Side-chain edits to a minibinder for an RNase H type-1 domain-containing protein

The target is an RNase H type-1 domain-containing protein from Dreissena polymorpha.

Target sequence: MDVGIPGNEHTDQLARIGSHEGLPSDLKPSARELIAIINQKGYNEQDHKWSIYCADHNLPILTNPSHKINIYSPIKREDRAYSRMRLRVTRLHGDYYKTVLCPQCNIHNTFEHLFFICPKHAEQRLELSAGVIAAYKNPLIINRDSLLMPPSGIAPVVRLHVFKFLRDTGYLDKI

Starting binder sequence: QDLEEEVKIYFKYYDKDLVEEVINSPEFKELMKDIEKYLKERGDDGYTEAYLQYLDMFVVLKRRELRASQ

All structures and outcomes here are computed rather than measured, so the effects are plausible but untested predictions.

The first variant makes the binder edit Leu39→Tyr and ranks worse than the starting design. Leu39, in helix 3, has no steady contact with the target. Tyrosine reaches the target's Ile141, resting against it and hydrogen bonding to its backbone, while the binder shifts and its Ile35 meets the target's Pro139. These added contacts do not explain the decline, and the starting design remains the current lead.

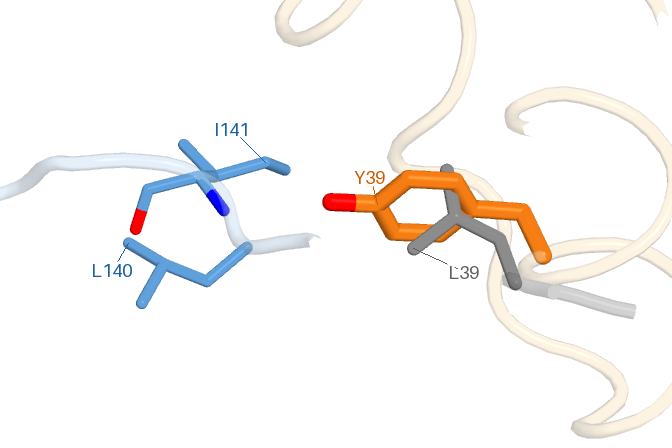
Leu39→Tyr beside the target's Leu140 and Ile141, with the old side chain in gray, the new one in orange and target residues in blue. These views use one predicted model apiece and draw its polar contacts as dashes; some don't hold up in repeat predictions, and the text doesn't count them.

Combining Tyr38→Ile, Phe58→Lys and Arg63→Lys gives a variant that ranks far worse, with no reliable binding arrangement predicted. In the current lead, Tyr38 lies against the target's Asn138 and Pro139 and hydrogen bonds to the Pro139 backbone, which an isoleucine side chain cannot do. Arg63 forms a salt bridge with the target's Glu123, and lysine keeps the charge but changes the geometry. Phe58 has no steady target contact, though it may support the binder's fold. Any of the three edits could be responsible.

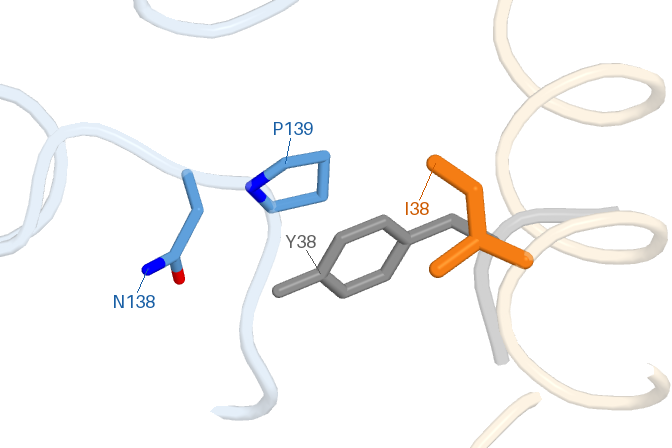
Tyr38→Ile, overlaid on the earlier pose, near the target's Asn138 and Pro139.

On its own, Arg64→Glu is expected to hurt badly, and the binder no longer docks convincingly. Arg64, in helix 4, makes salt bridges with the target's Glu123 and Glu127. Reversing its charge probably replaces attraction to both with repulsion.

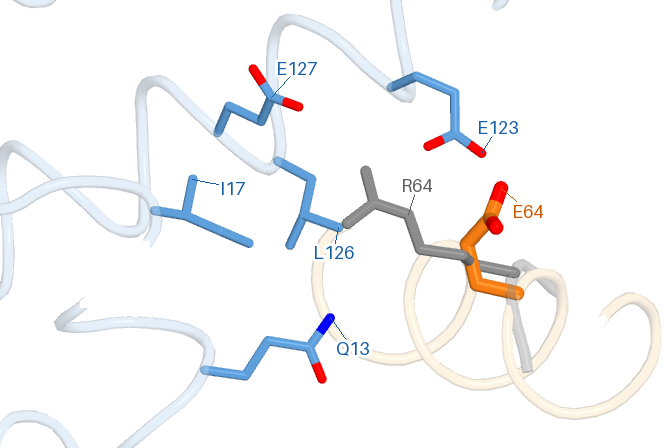
Arg64→Glu, overlaid on the earlier pose, with the target's Glu123, Leu126 and Glu127.

A variant with Glu49→Leu, Arg63→Asp and Arg64→Phe ranks far worse and has no dependable predicted pose. Glu49 ordinarily touches the target's Ile141, a reasonable neighbor for leucine. The other edits remove two arginines that pair with the target's Glu123 and put a negative charge nearby. Lost charge pairing is a likely cause, although the edits are not separated.

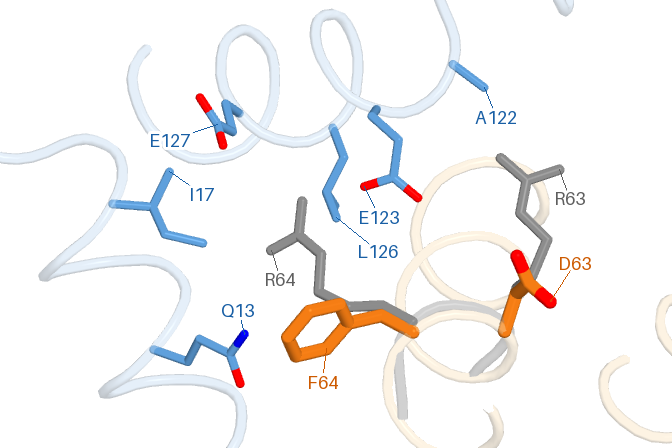
Arg64→Phe and Arg63→Asp, overlaid on the earlier pose, near the target's Glu123, Leu126 and Glu127.

Together, Tyr13→Met, Leu31→Ile and Tyr38→Val rank worse. Methionine keeps the loop's contact with the target's Pro119, and position 31 has no steady target contact with either side chain. The short valine gives up Tyr38's packing and hydrogen bond at the target's Asn138 and Pro139, although the binder's Leu39 now meets the target's Ile141. The loss at position 38 is the most visible suspect, but remains unproven.

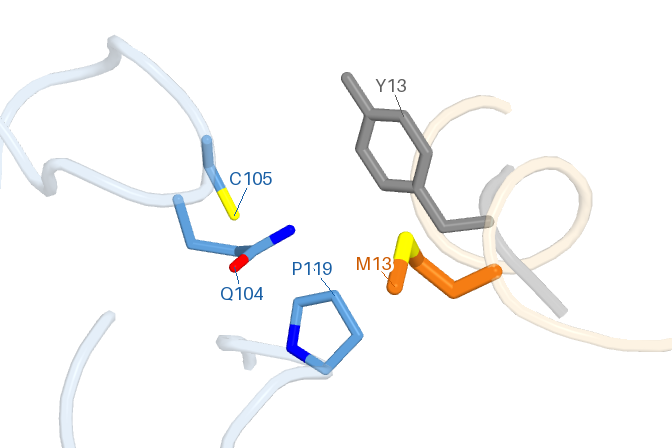
Tyr13→Met beside the target's Gln104, Cys105 and Pro119.

With Tyr10→Arg, in helix 1, the design ranks far better. Both side chains hydrogen bond to the backbone of the target's Phe116 and lie against its Ile117, so the contacts alone do not account for the gain. Arginine's flexible chain and charged tip may make the same hydrogen bond with better geometry. This variant becomes the current lead, and Arg10 is carried forward.

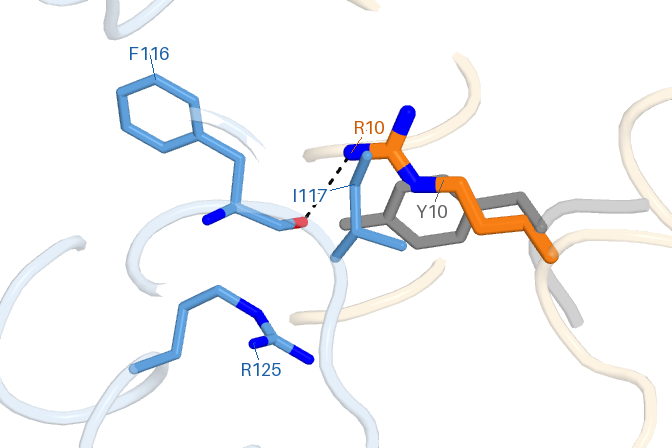
Tyr10→Arg with the target's Phe116, Ile117 and Arg125.

Gln53→Trp is expected to hurt a great deal, leaving the binder's placement uncertain. Gln53, in helix 4, fits against the target's Ile142 and hydrogen bonds to its backbone. A bulky, rigid tryptophan probably cannot reproduce the amide's bond and may crowd this target loop.

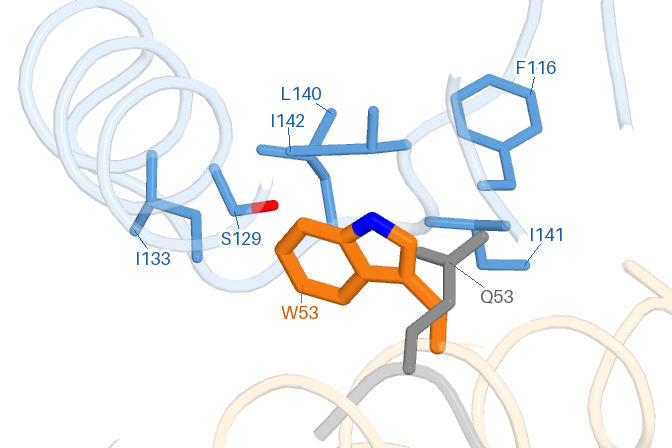
Gln53→Trp, overlaid on the earlier pose, among the target's Ser129, Leu140, Ile141 and Ile142.

The edit Arg10→Phe ranks worse than the current lead. Phenylalanine keeps neither of arginine's contacts with the target's Phe116 and Ile117. The pose moves, bringing the binder's Glu6 against the target's Ile117 and its Ile9 against the target's Pro119. Tyrosine and arginine can both donate a hydrogen bond and phenylalanine cannot, which suggests that this position needs a donor more than a ring.

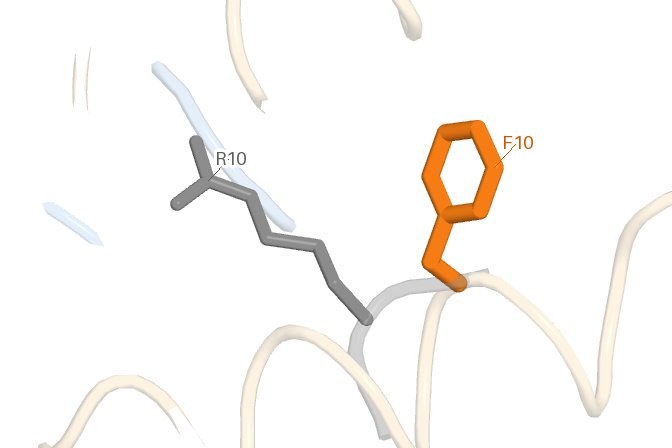
Arg10→Phe, with the old binder overlaid on the new pose and no target residue close enough to draw.

Glu27→Asp, Asp34→Phe and Leu39→Tyr, all in helix 3, leave the ranking about the same. Position 27 stays out of steady contact, whereas Phe34 gains a new patch on the target's Ile5, Pro6 and His10. Leu39 only grazes the target's Ile141, but tyrosine presses against it and hydrogen bonds to the backbone of the target's Pro139. The pose shifts, and the extra contacts bring no net benefit. None of these edits is kept.

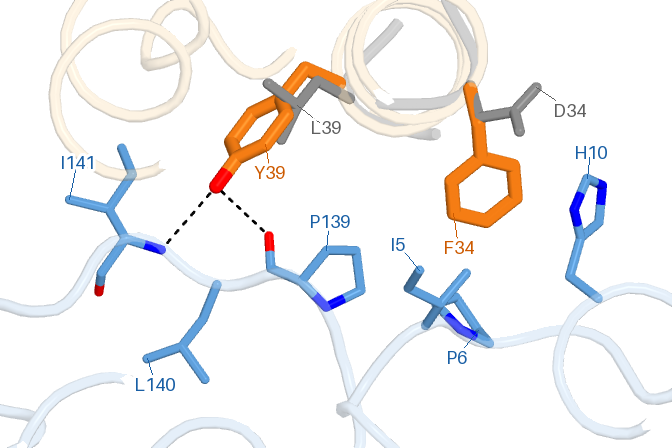
Asp34→Phe and Leu39→Tyr, with the old binder overlaid on the new pose, near the target's Ile5, Pro6, His10, Pro139 and Ile141.

Tyr54→Ile ranks far worse. In the current lead, this helix 4 tyrosine rests on the target's Ile133 and hydrogen bonds to the backbone of its Leu140. Isoleucine does neither. The binder's Gln53 also trades its packing on the target's Ile142 for Ile141, and the binder's Tyr13 picks up the target's Cys105. Hydrophobicity alone seems insufficient at position 54, where tyrosine adds reach and a polar tip.

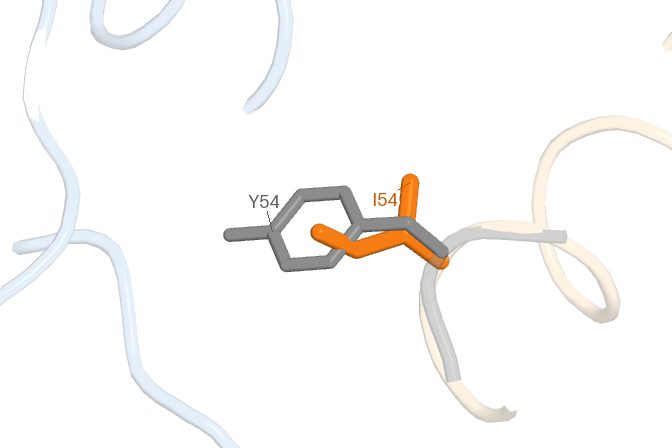
Tyr54→Ile, with the old binder overlaid on the new pose and no target residue near enough to show.

The combination of Glu49→Trp, Gln53→Leu and Leu61→Glu is expected to hurt severely, and no credible complex emerges. Tryptophan adds bulk beside the target's Ile141, and leucine cannot make Gln53's hydrogen bond to the target's Ile142. Glu61 puts a charge where leucine covers the target's hydrophobic Leu126. Each is a plausible liability, and their shares are unknown.

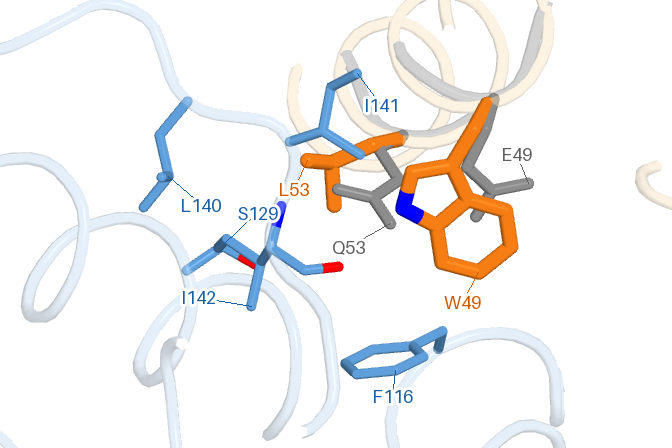
Gln53→Leu and Glu49→Trp, overlaid on the earlier pose, near the target's Leu140, Ile141 and Ile142.

Asp2→Ser, Tyr13→Gly and Gly46→Ala together rank better. Position 2 has no steady target contact before or after, glycine at 13 only brushes the target's Pro119 where tyrosine lay against it, and position 46 remains at the fringe of the target's Ile141. The pose shifts, but the contacts offer no clear explanation. Glycine may free the loop, and alanine may steady helix 4, though no single edit can be credited. All three join Arg10 in the current lead.

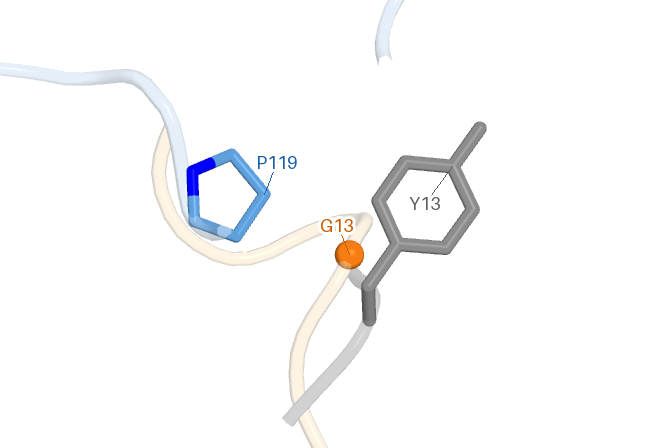
Tyr13→Gly beside the target's Pro119.

The variant carrying Tyr14→Val, Ala46→Val and Tyr54→Leu ranks far worse, and its position on the target is unresolved. Tyr14, in the binder's loop, covers the target's Pro119 and Ala122 and hydrogen bonds to its Arg125. Valine lacks both that reach and the hydroxyl, and at position 46 it suits a helix less well than alanine. Leucine replaces the ring lying on the target's Ile133, echoing Tyr54→Ile, but the other edits may also contribute.

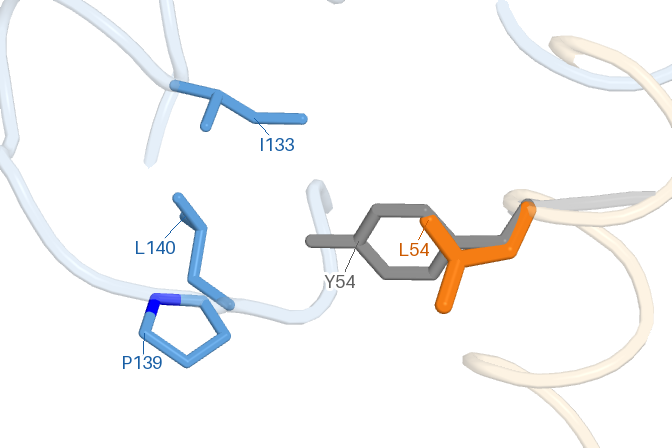
Tyr54→Leu, overlaid on the earlier pose, with the target's Ile133, Pro139 and Leu140.

Making Arg10→Ile, Arg42→Phe and Val60→Tyr at once is expected to hurt greatly, with no trustworthy docking arrangement. Isoleucine cannot supply Arg10's hydrogen bond to the target's Phe116, while Arg42 has no steady target contact to lose. Val60 nestles among the target's Ala122, Glu123 and Leu126, where tyrosine may be too large. Either the missing donor or the crowding could explain the result.

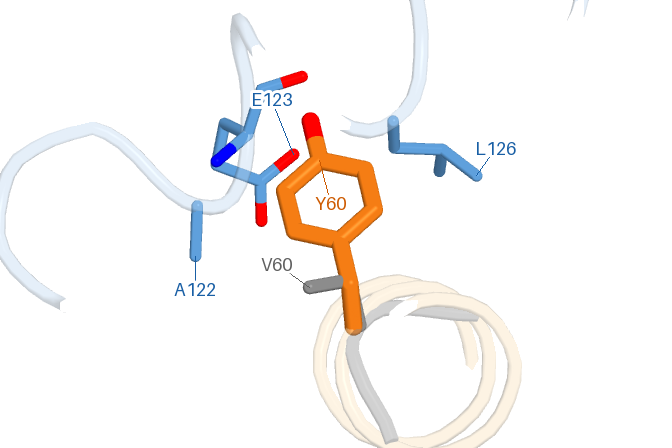
Val60→Tyr, overlaid on the earlier pose, against the target's Ala122, Glu123 and Leu126.

Leu39→Tyr, applied alone to the current lead, ranks about the same. A glancing contact with the target's Ile141 becomes packing and a backbone hydrogen bond. As the pose shifts, the binder's Tyr38 gains a hydrogen bond to the target's Asn138, and its Gln53 packs against the target's Ile141 instead of Ile142. The rearrangement may offset the new contacts, and Leu39 stays.

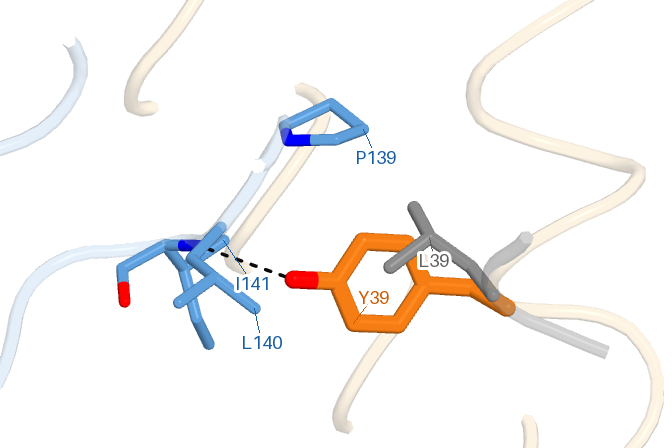
Leu39→Tyr with the target's Pro139, Leu140 and Ile141.

The best design overall carries Asp2→Ser, Tyr10→Arg, Tyr13→Gly and Gly46→Ala. It ranks far better than the starting design, and its interface is predicted with confidence.

Final binder sequence: QSLEEEVKIRFKGYDKDLVEEVINSPEFKELMKDIEKYLKERGDDAYTEAYLQYLDMFVVLKRRELRASQ

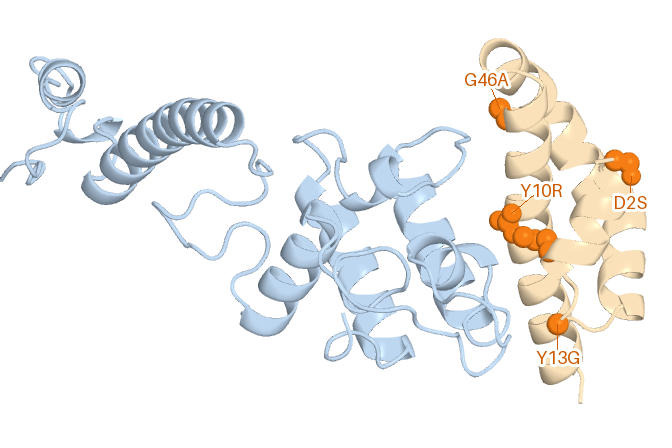
The whole final complex, with the target in pale blue, the binder in pale orange and side chains that differ from the start as orange spheres.

For this target, the predictions favor a binder whose helix 4 carries most of the interface. Its Arg63, Arg64 and Arg67 offer positive charge to the target's Glu123, with Arg64 also reaching Glu127, while its Asp56 pairs with the target's Arg125. The binder's hydrophobic Met57, Val60 and Leu61 surround the target's Leu126, and its Met57 and Tyr54 cover the target's Ile133. Along the target's loop from Pro139 to Ile142, the binder's Ile35, Tyr38, Glu49 and Ala50 supply packing, and its Gln53 supplies an amide for the Ile142 backbone.

At the other edge, the predictions favor a hydrogen bond donor at binder position 10, with arginine the best of those tried, facing the target's Phe116 backbone. The binder's Tyr14 offers a ring to the target's Pro119 and Ala122 and a hydroxyl to its Arg125.

The clearest things to avoid are a negative charge at binder position 64, tryptophan at 53, a shorter aliphatic side chain at 54 and a purely nonpolar one at 10. Combined edits more tentatively caution against shrinking Tyr14 or Tyr38, enlarging Val60 or putting a charge at 61. Extra aromatic contacts from positions 34 and 39 bring no predicted advantage in the variants tried.